Minibinder mutations against a bacterial peptidase C39 domain

The binder covers an exposed strand edge, a neighbouring helix with aromatic residues around it, and an arginine-bearing patch on a bacterial peptidase C39 domain-containing protein. Nothing here was measured: both the structures and the effects of mutations are computed predictions.

Target sequence: MTLHRIVGRARKCGPSAMAAVTGRPTHDCAALLREVTGFSQIHGVHQDDLVDAMALAGWRCARIVHPRHARPTLAAWLRVHDTFAHPFVLVVRNHYVAVGDGQIADSGWLFDRRPTPVATAPHRRIRVRETIACRRARAP

Starting binder, 72 residues: MYIFGLGNVDLEYDKEKGILKITLLDKDGKVEDILYAPMPVDKKEKTTVKIIVNWPDDEDKQKVVEVTLKKR

The predicted pose of the binder on its target:
Amino acid sequence: MTLHRIVGRARKCGPSAMAAVTGRPTHDCAALLREVTGFSQIHGVHQDDLVDAMALAGWRCARIVHPRHARPTLAAWLRVHDTFAHPFVLVVRNHYVAVGDGQIADSGWLFDRRPTPVATAPHRRIRVRETIACRRARAP
Amino acid sequence: MYIFGLGNVDLEYDKEKGILKITLLDKDGKVEDILYAPMPVDKKEKTTVKIIVNWPDDEDKQKVVEVTLKKR
């Protein structure tokens, strides 16, 4: 699954990661997060809230929580990354990063809002705290 | 490759590639979905991961699976 270009006026990392995966603009993703949390402002998106918001967007997620002493570096994670039928949201320190089909994107903090090849990705020594595998849910 | 079966989730870990295959089964035991996750294991004896999945046919239950993976 190819990542989407991240577009929209909301620039926070949670809505941006959702936008890259779902193809929805960031303001729609932010609205889904506000619906899940019940807050009018998005401040620190918890992974459970992200997964719930992704479900409202029609996406199934599985969170793989890496133990503190065995968190892979982004470089190690990307080295074993292959072309899969679905994208990912990676949880790093205080941030979300989308990866799919050999491309990487985020809110523009560590990477670009436009998907770029993982082969050229910077910040390769950051630790992946969680891998969130995302797949579009089958139609009911 | 290691295979772990846990109720409605079948887990297969390819230690050579460092890839976890997550097979989600419905209540009838049929494949509902397949998810993959890069999970490189740099060190050494055992790695325990926590996998959190919401099943489509049981939306009120979040399944939490802890799995110990052994280094080859």
């Amino acid at each position: 699954m190819t990542l989407h270009r991240i577009v929209g006026r909301a620039r926070k990392c949670g809505p941006s990661a959702m936008a890259a995966v779902t193809g929805r603009p960031t303001h729609d993703c932010a609205a889904l997060l506000r619906e899940v949390t019940g807050f009018s402002q998005i401040h620190g998106v918890h992974q459970d809230d992200l997964v719930d918001a992704m479900a409202l967007a029609g996406w199934r997620c599985a969170r793989i929580v890496h133990p503190r002493h065995a968190r892979p570096t982004l470089a190690a994670w990307l080295r074993v990354h292959d072309t899969f039928a679905h994208p990912f949201v990676l949880v790093v320190r205080n941030h979300y990063v989308a990866v799919g089909d050999g491309q990487i994107a985020d809110s523009g903090w560590l990477f670009d809002r436009r998907p770029t090849p993982v082969a050229t990705a910077p910040h390769r020594r950051i630790r992946v705290r969680e891998t969130i595998a995302c797949r579009r849910a089958r139609a009911p | 490759m290691y295979i772990f079966g846990l109720g409605n989730v079948d887990l297969e870990y390819d230690k050579e590639k460092g890839i976890l295959k997550i097979t989600l089964l419905d209540k009838d035991g049929k494949v509902e979905d397949i998810l993959y996750a890069p999970m490189p294991v740099d060190k050494k004896e055992k790695t325990t991961v926590k996998i959190i999945v919401n099943w489509p046919d049981d939306e009120d239950k979040q399944k939490v699976v802890e799995v110990t993976l052994k280094k080859r």

At the start, binder strand 5 pairs backbone to backbone with target R63 and V65, while strand 4 runs from target R60 and R135 to W77, F84 and F88. Each mutant is made from, and compared with, the template, meaning the best design so far.

1. K46→E + E59→P improves predicted binding and becomes the template. Position 46, on strand 5, has no lasting target contact either way, while the new loop proline grazes target D52. Removing an acid near that aspartate, or stiffening the loop, may help, but the contacts explain little.

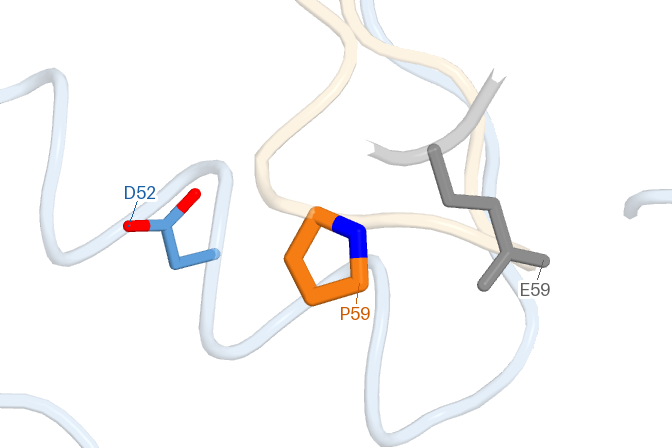
E59→P near target D52, with the old binder overlaid on the new pose, the old side chain gray, the new one orange and the target blue. In every panel, a dashed line is a polar contact in that particular model; the description keeps to bonds found in a majority of the models.

2. I22→Y + P40→G scores far below the template. On strand 3, tyrosine meets target A62 where isoleucine met I64. In the loop, glycine only brushes target P72, whereas proline rested against P72 and A76. Lost nonpolar contact and a looser backbone are plausible costs.

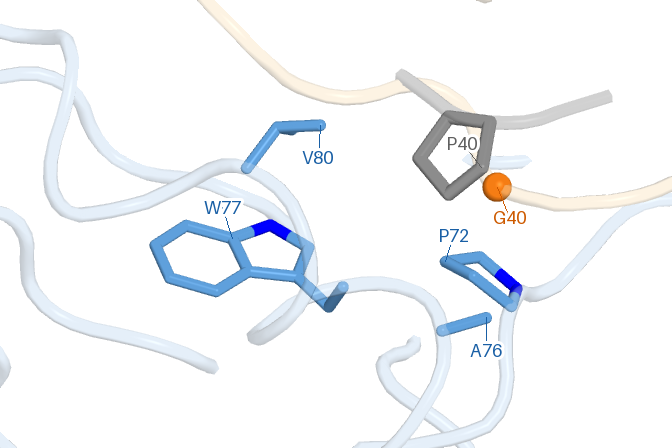
P40→G beside target P72, A76, W77 and V80.

3. L24→V + V41→L is predicted to strengthen binding greatly, and both mutations are kept. Position 24, on strand 3, still touches target R60, and loop position 41 still has no steady partner. Binder N54 gains hydrogen bonds to target R60 and C61, so subtle repacking may seat strand 5 better.

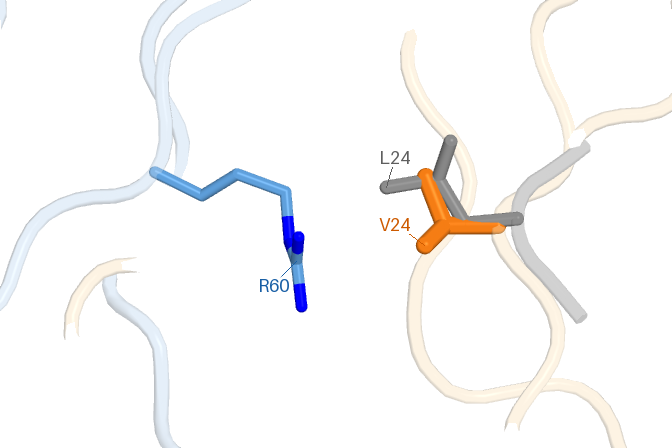
L24→V beside target R60.

4. With P38→D + P40→V, predicted binding is much weaker. The template's prolines, on strand 4 and the following loop, cover target W77, V80, F84, F88, P72 and A76. Burying a charge there is probably costly, but the mutant cannot be placed reliably, so its contacts are unknown.

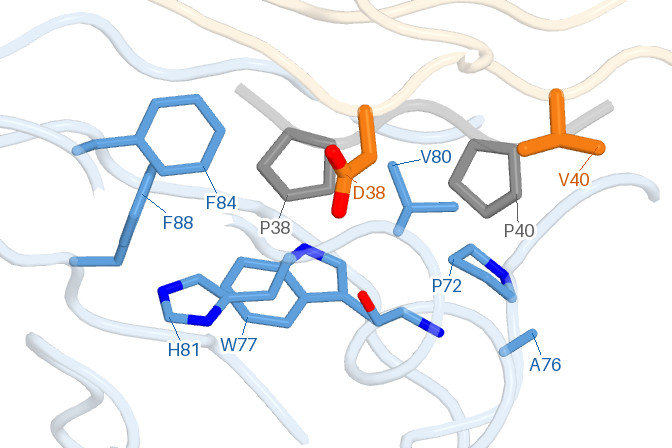
P38→D + P40→V overlaid on the template's pose, near target P72, W77, V80 and F84.

5. L35→F + P40→N reduces predicted binding. On strand 4, phenylalanine keeps leucine's contacts with target A133 and R135 and adds R60, A62 and C134. Asparagine gives up proline's hold on target P72, A76 and V80, which may outweigh anything the larger ring offers.

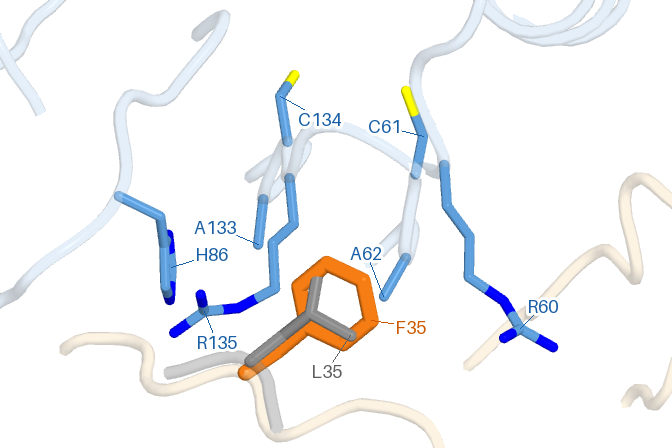
L35→F among target R60, A62, A133, C134 and R135.

6. D33→W + P38→W leaves predicted binding about unchanged, and the template stays. Binder W33 trades salt bridges with target R60 and R135 for broader packing. Binder W38 keeps target W77 and V80 but leaves F84 and F88 for residues including H66 and P72. The whole pose shifts, and the new contacts apparently offset the lost ones.

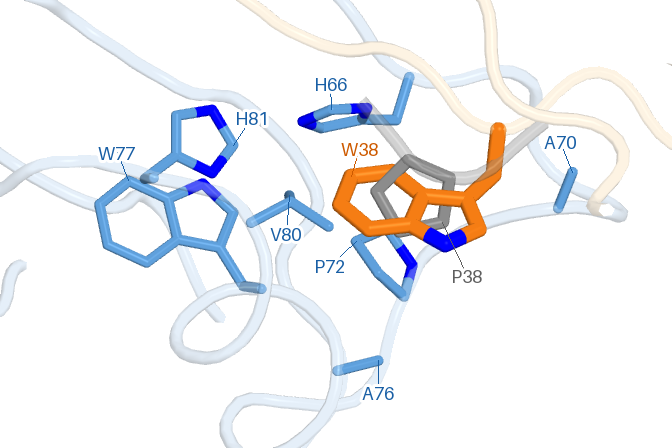
P38→W near target H66, P72, W77 and V80, with the old binder overlaid on the new pose.

7. W55→Y + P56→Y scores below the template. At the end of strand 5, position 55 loses a marginal contact with target R60. The tyrosine at loop position 56 retains target W59, R60 and A137 but not A55, and may shape the turn less well than proline.

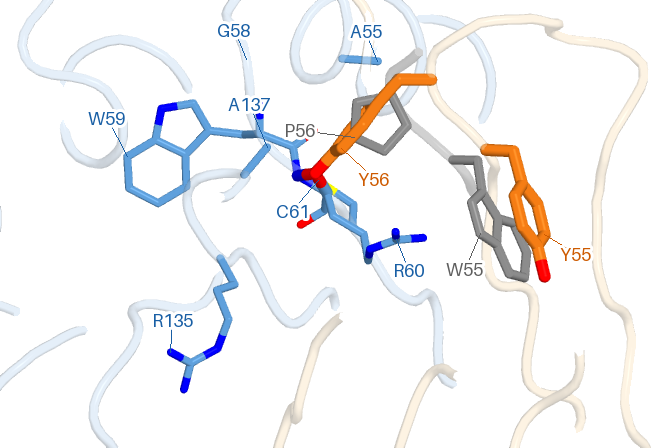
W55→Y + P56→Y beside target A55, W59, R60 and A137.

8. V24→L + E46→K restores two starting residues and is predicted to weaken binding. Position 24 still meets target R60, and position 46 stays clear of the target. Binder N54 loses its hydrogen bonds to target R60 and C61, mirroring mutant 3 and suggesting that bulk at 24 disturbs strand 5.

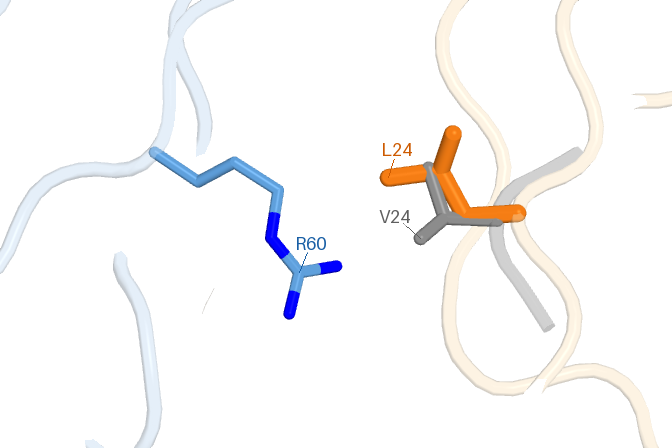
V24→L beside target R60.

9. Predicted binding is weaker for K50→R + P56→W. On strand 5, arginine keeps the backbone pairing with target V65 but loses lysine's packing against it. Tryptophan retains target A55 and A137 while leaving W59 and R60. Binder N54 also loses its bonds to target C61, perhaps displaced by the bulky ring nearby.

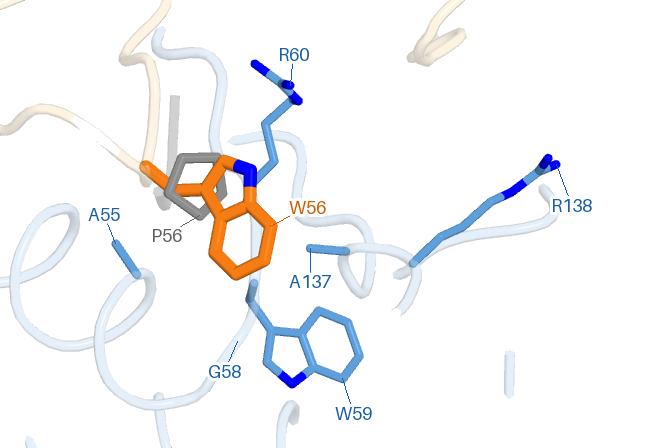
P56→W near target A55, W59, R60 and A137.

10. T47→A + N54→T scores above the template and replaces it. Both positions lie on strand 5. Alanine keeps target P67 and releases A70, while threonine preserves asparagine's contact with target V51 and its hydrogen bonds to R60 and C61. Threonine's preference for strands may help, as may new contacts from binder D33 to target R135 and binder P56 to target G58.

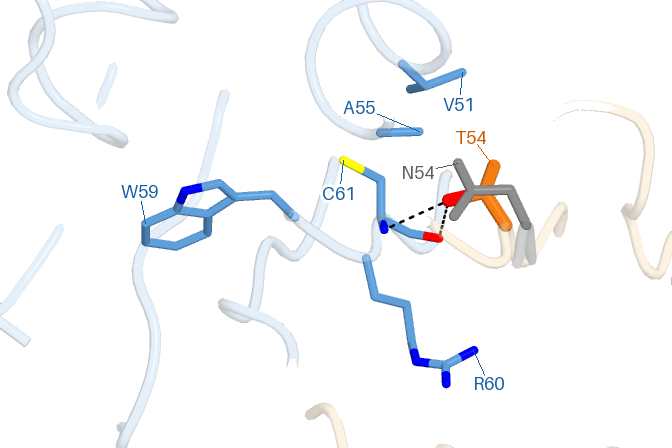
N54→T beside target V51, R60 and C61.

11. With L25→F + E66→I, predicted binding is essentially unchanged, and neither mutation is kept. These positions, on strands 3 and 6, make no persistent target contact before or after. Binder I22 loses touch with target I64 at no evident net cost.

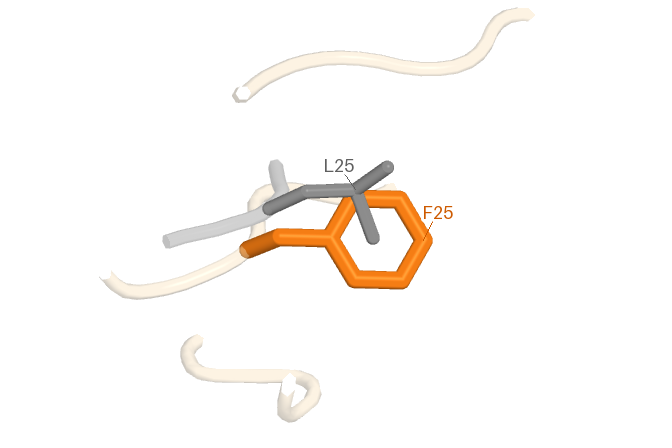
L25→F, with no target residue close enough to draw.

12. L35→T + A47→L sharply reduces predicted binding. Threonine stays against target R135 but exchanges A133 for H86, and the leucine at 47 reaches target A70 as well as P67. Binder A37 also leaves target I64. A shorter, more polar residue at 35 may fill its site poorly, though crowding at 47 could contribute.

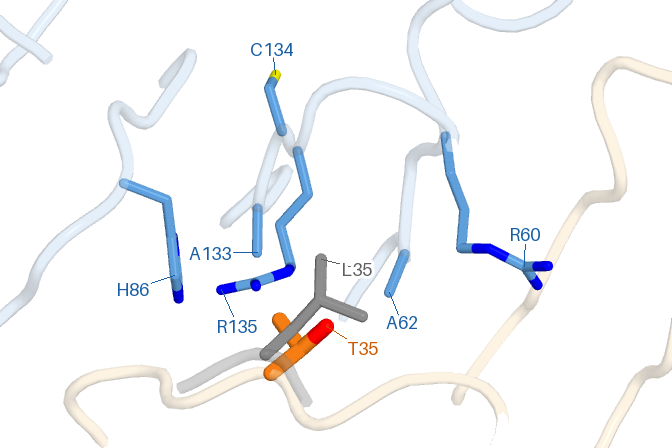
L35→T among target H86, A133 and R135.

13. V24→R + P38→I scores far below the template. No dependable pose emerges, so only the old contacts offer clues. Arginine would put a positive charge beside target R60, and isoleucine may not reproduce proline's fit among target W77, V80, H81, F84 and F88.

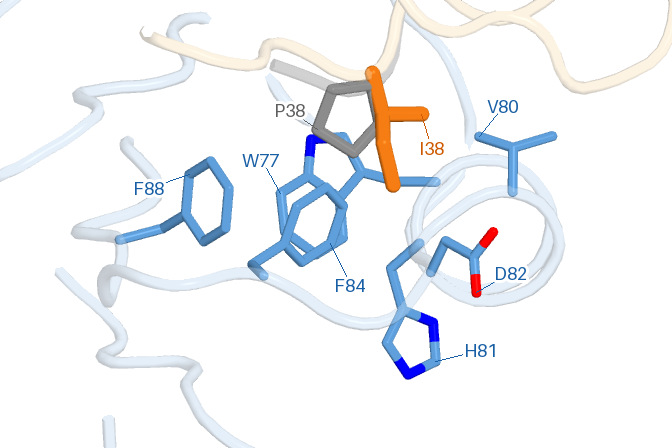
P38→I overlaid on the template's pose, near target W77, V80, H81, F84 and F88.

14. L35→Q + D42→V is predicted to weaken binding greatly. Glutamine keeps target A133 and R135, adding H86 and a hydrogen bond to the R60 backbone. In the loop, valine loses aspartate's salt bridge to target R79 and only skims that residue and A76. Both the lost charge pair and the cost of burying an amide may matter.

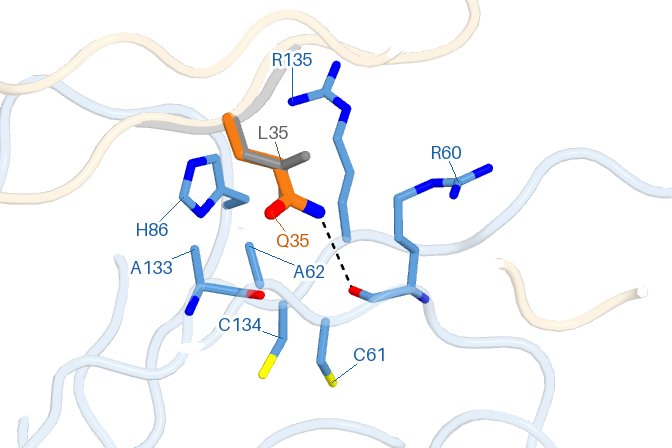
L35→Q among target R60, H86, A133 and R135.

15. For A47→F + T54→K, predicted binding is reduced. Phenylalanine touches target A70 in addition to P67. Lysine keeps the backbone pairing and gains a salt bridge with target D52, but loses threonine's side-chain hydrogen bond to the target C61 backbone. That loss, or bulk at 47, may outweigh the new charge pair.

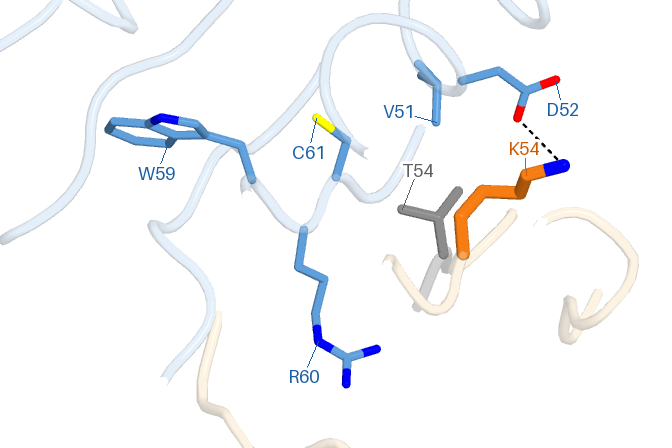
T54→K beside target V51, D52, R60 and C61.

16. I3→V + V24→L scores below the template. Position 3, on strand 1, has no stable target contact in either form, and position 24 still touches target R60. Binder D33 stops packing against that arginine, and binder A47 leaves target P67. Leucine at 24 again accompanies the poorer prediction, though an internal effect of position 3 is possible.

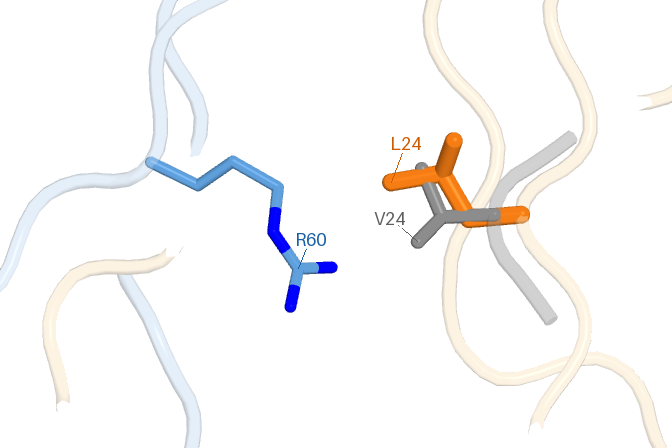
V24→L next to target R60.

The best design overall is mutant 10, which carries L24→V + V41→L + K46→E + T47→A + N54→T + E59→P. It scores far above the starting binder, and its interface is modelled with confidence.

Final binder: MYIFGLGNVDLEYDKEKGILKITVLDKDGKVEDILYAPMPLDKKEEATVKIIVTWPDDPDKQKVVEVTLKKR

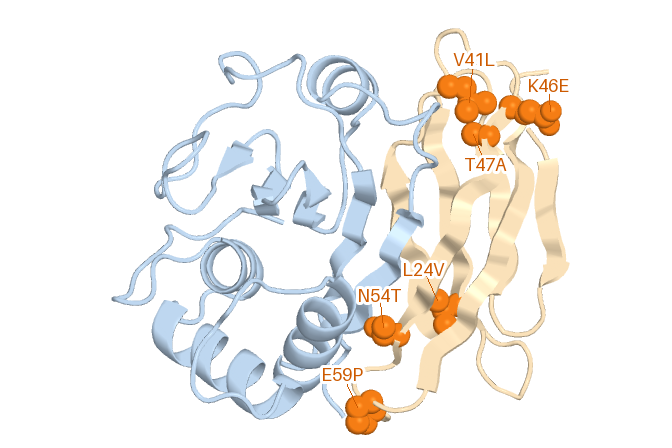
The final complex, with the target pale blue, the binder pale orange and side chains that differ from the start as orange spheres.

The predictions favor a binder that pairs with the target's strand edge, through the backbones of binder K50, I52 and T54 against target V65, R63 and C61. Mutations always come in pairs here, so preferences at single positions are inferred. Position 54 suits a small polar residue that can also bond to the target backbone through its side chain, and proline at 56 fares better than aromatic replacements.

Along strand 4 and its loop, the predictions favor leucine at 35 against target A133 and R135, proline at 38 among the target's aromatics, and proline at 40 against target P72, A76 and V80. Acidic residues flank these contacts: binder E32 and D33 pair with target R60, binder D33 also with target R135, and binder D42 with target R79. Tryptophans at both 33 and 38 are tolerated in a shifted pose, without gain.

Compact side chains are favored at 24 (valine) and 47 (alanine). The predictions argue against enlarging those two, placing polar residues at 35 or a charge at 38, replacing the prolines at 40 and 56, or removing the acid at 42.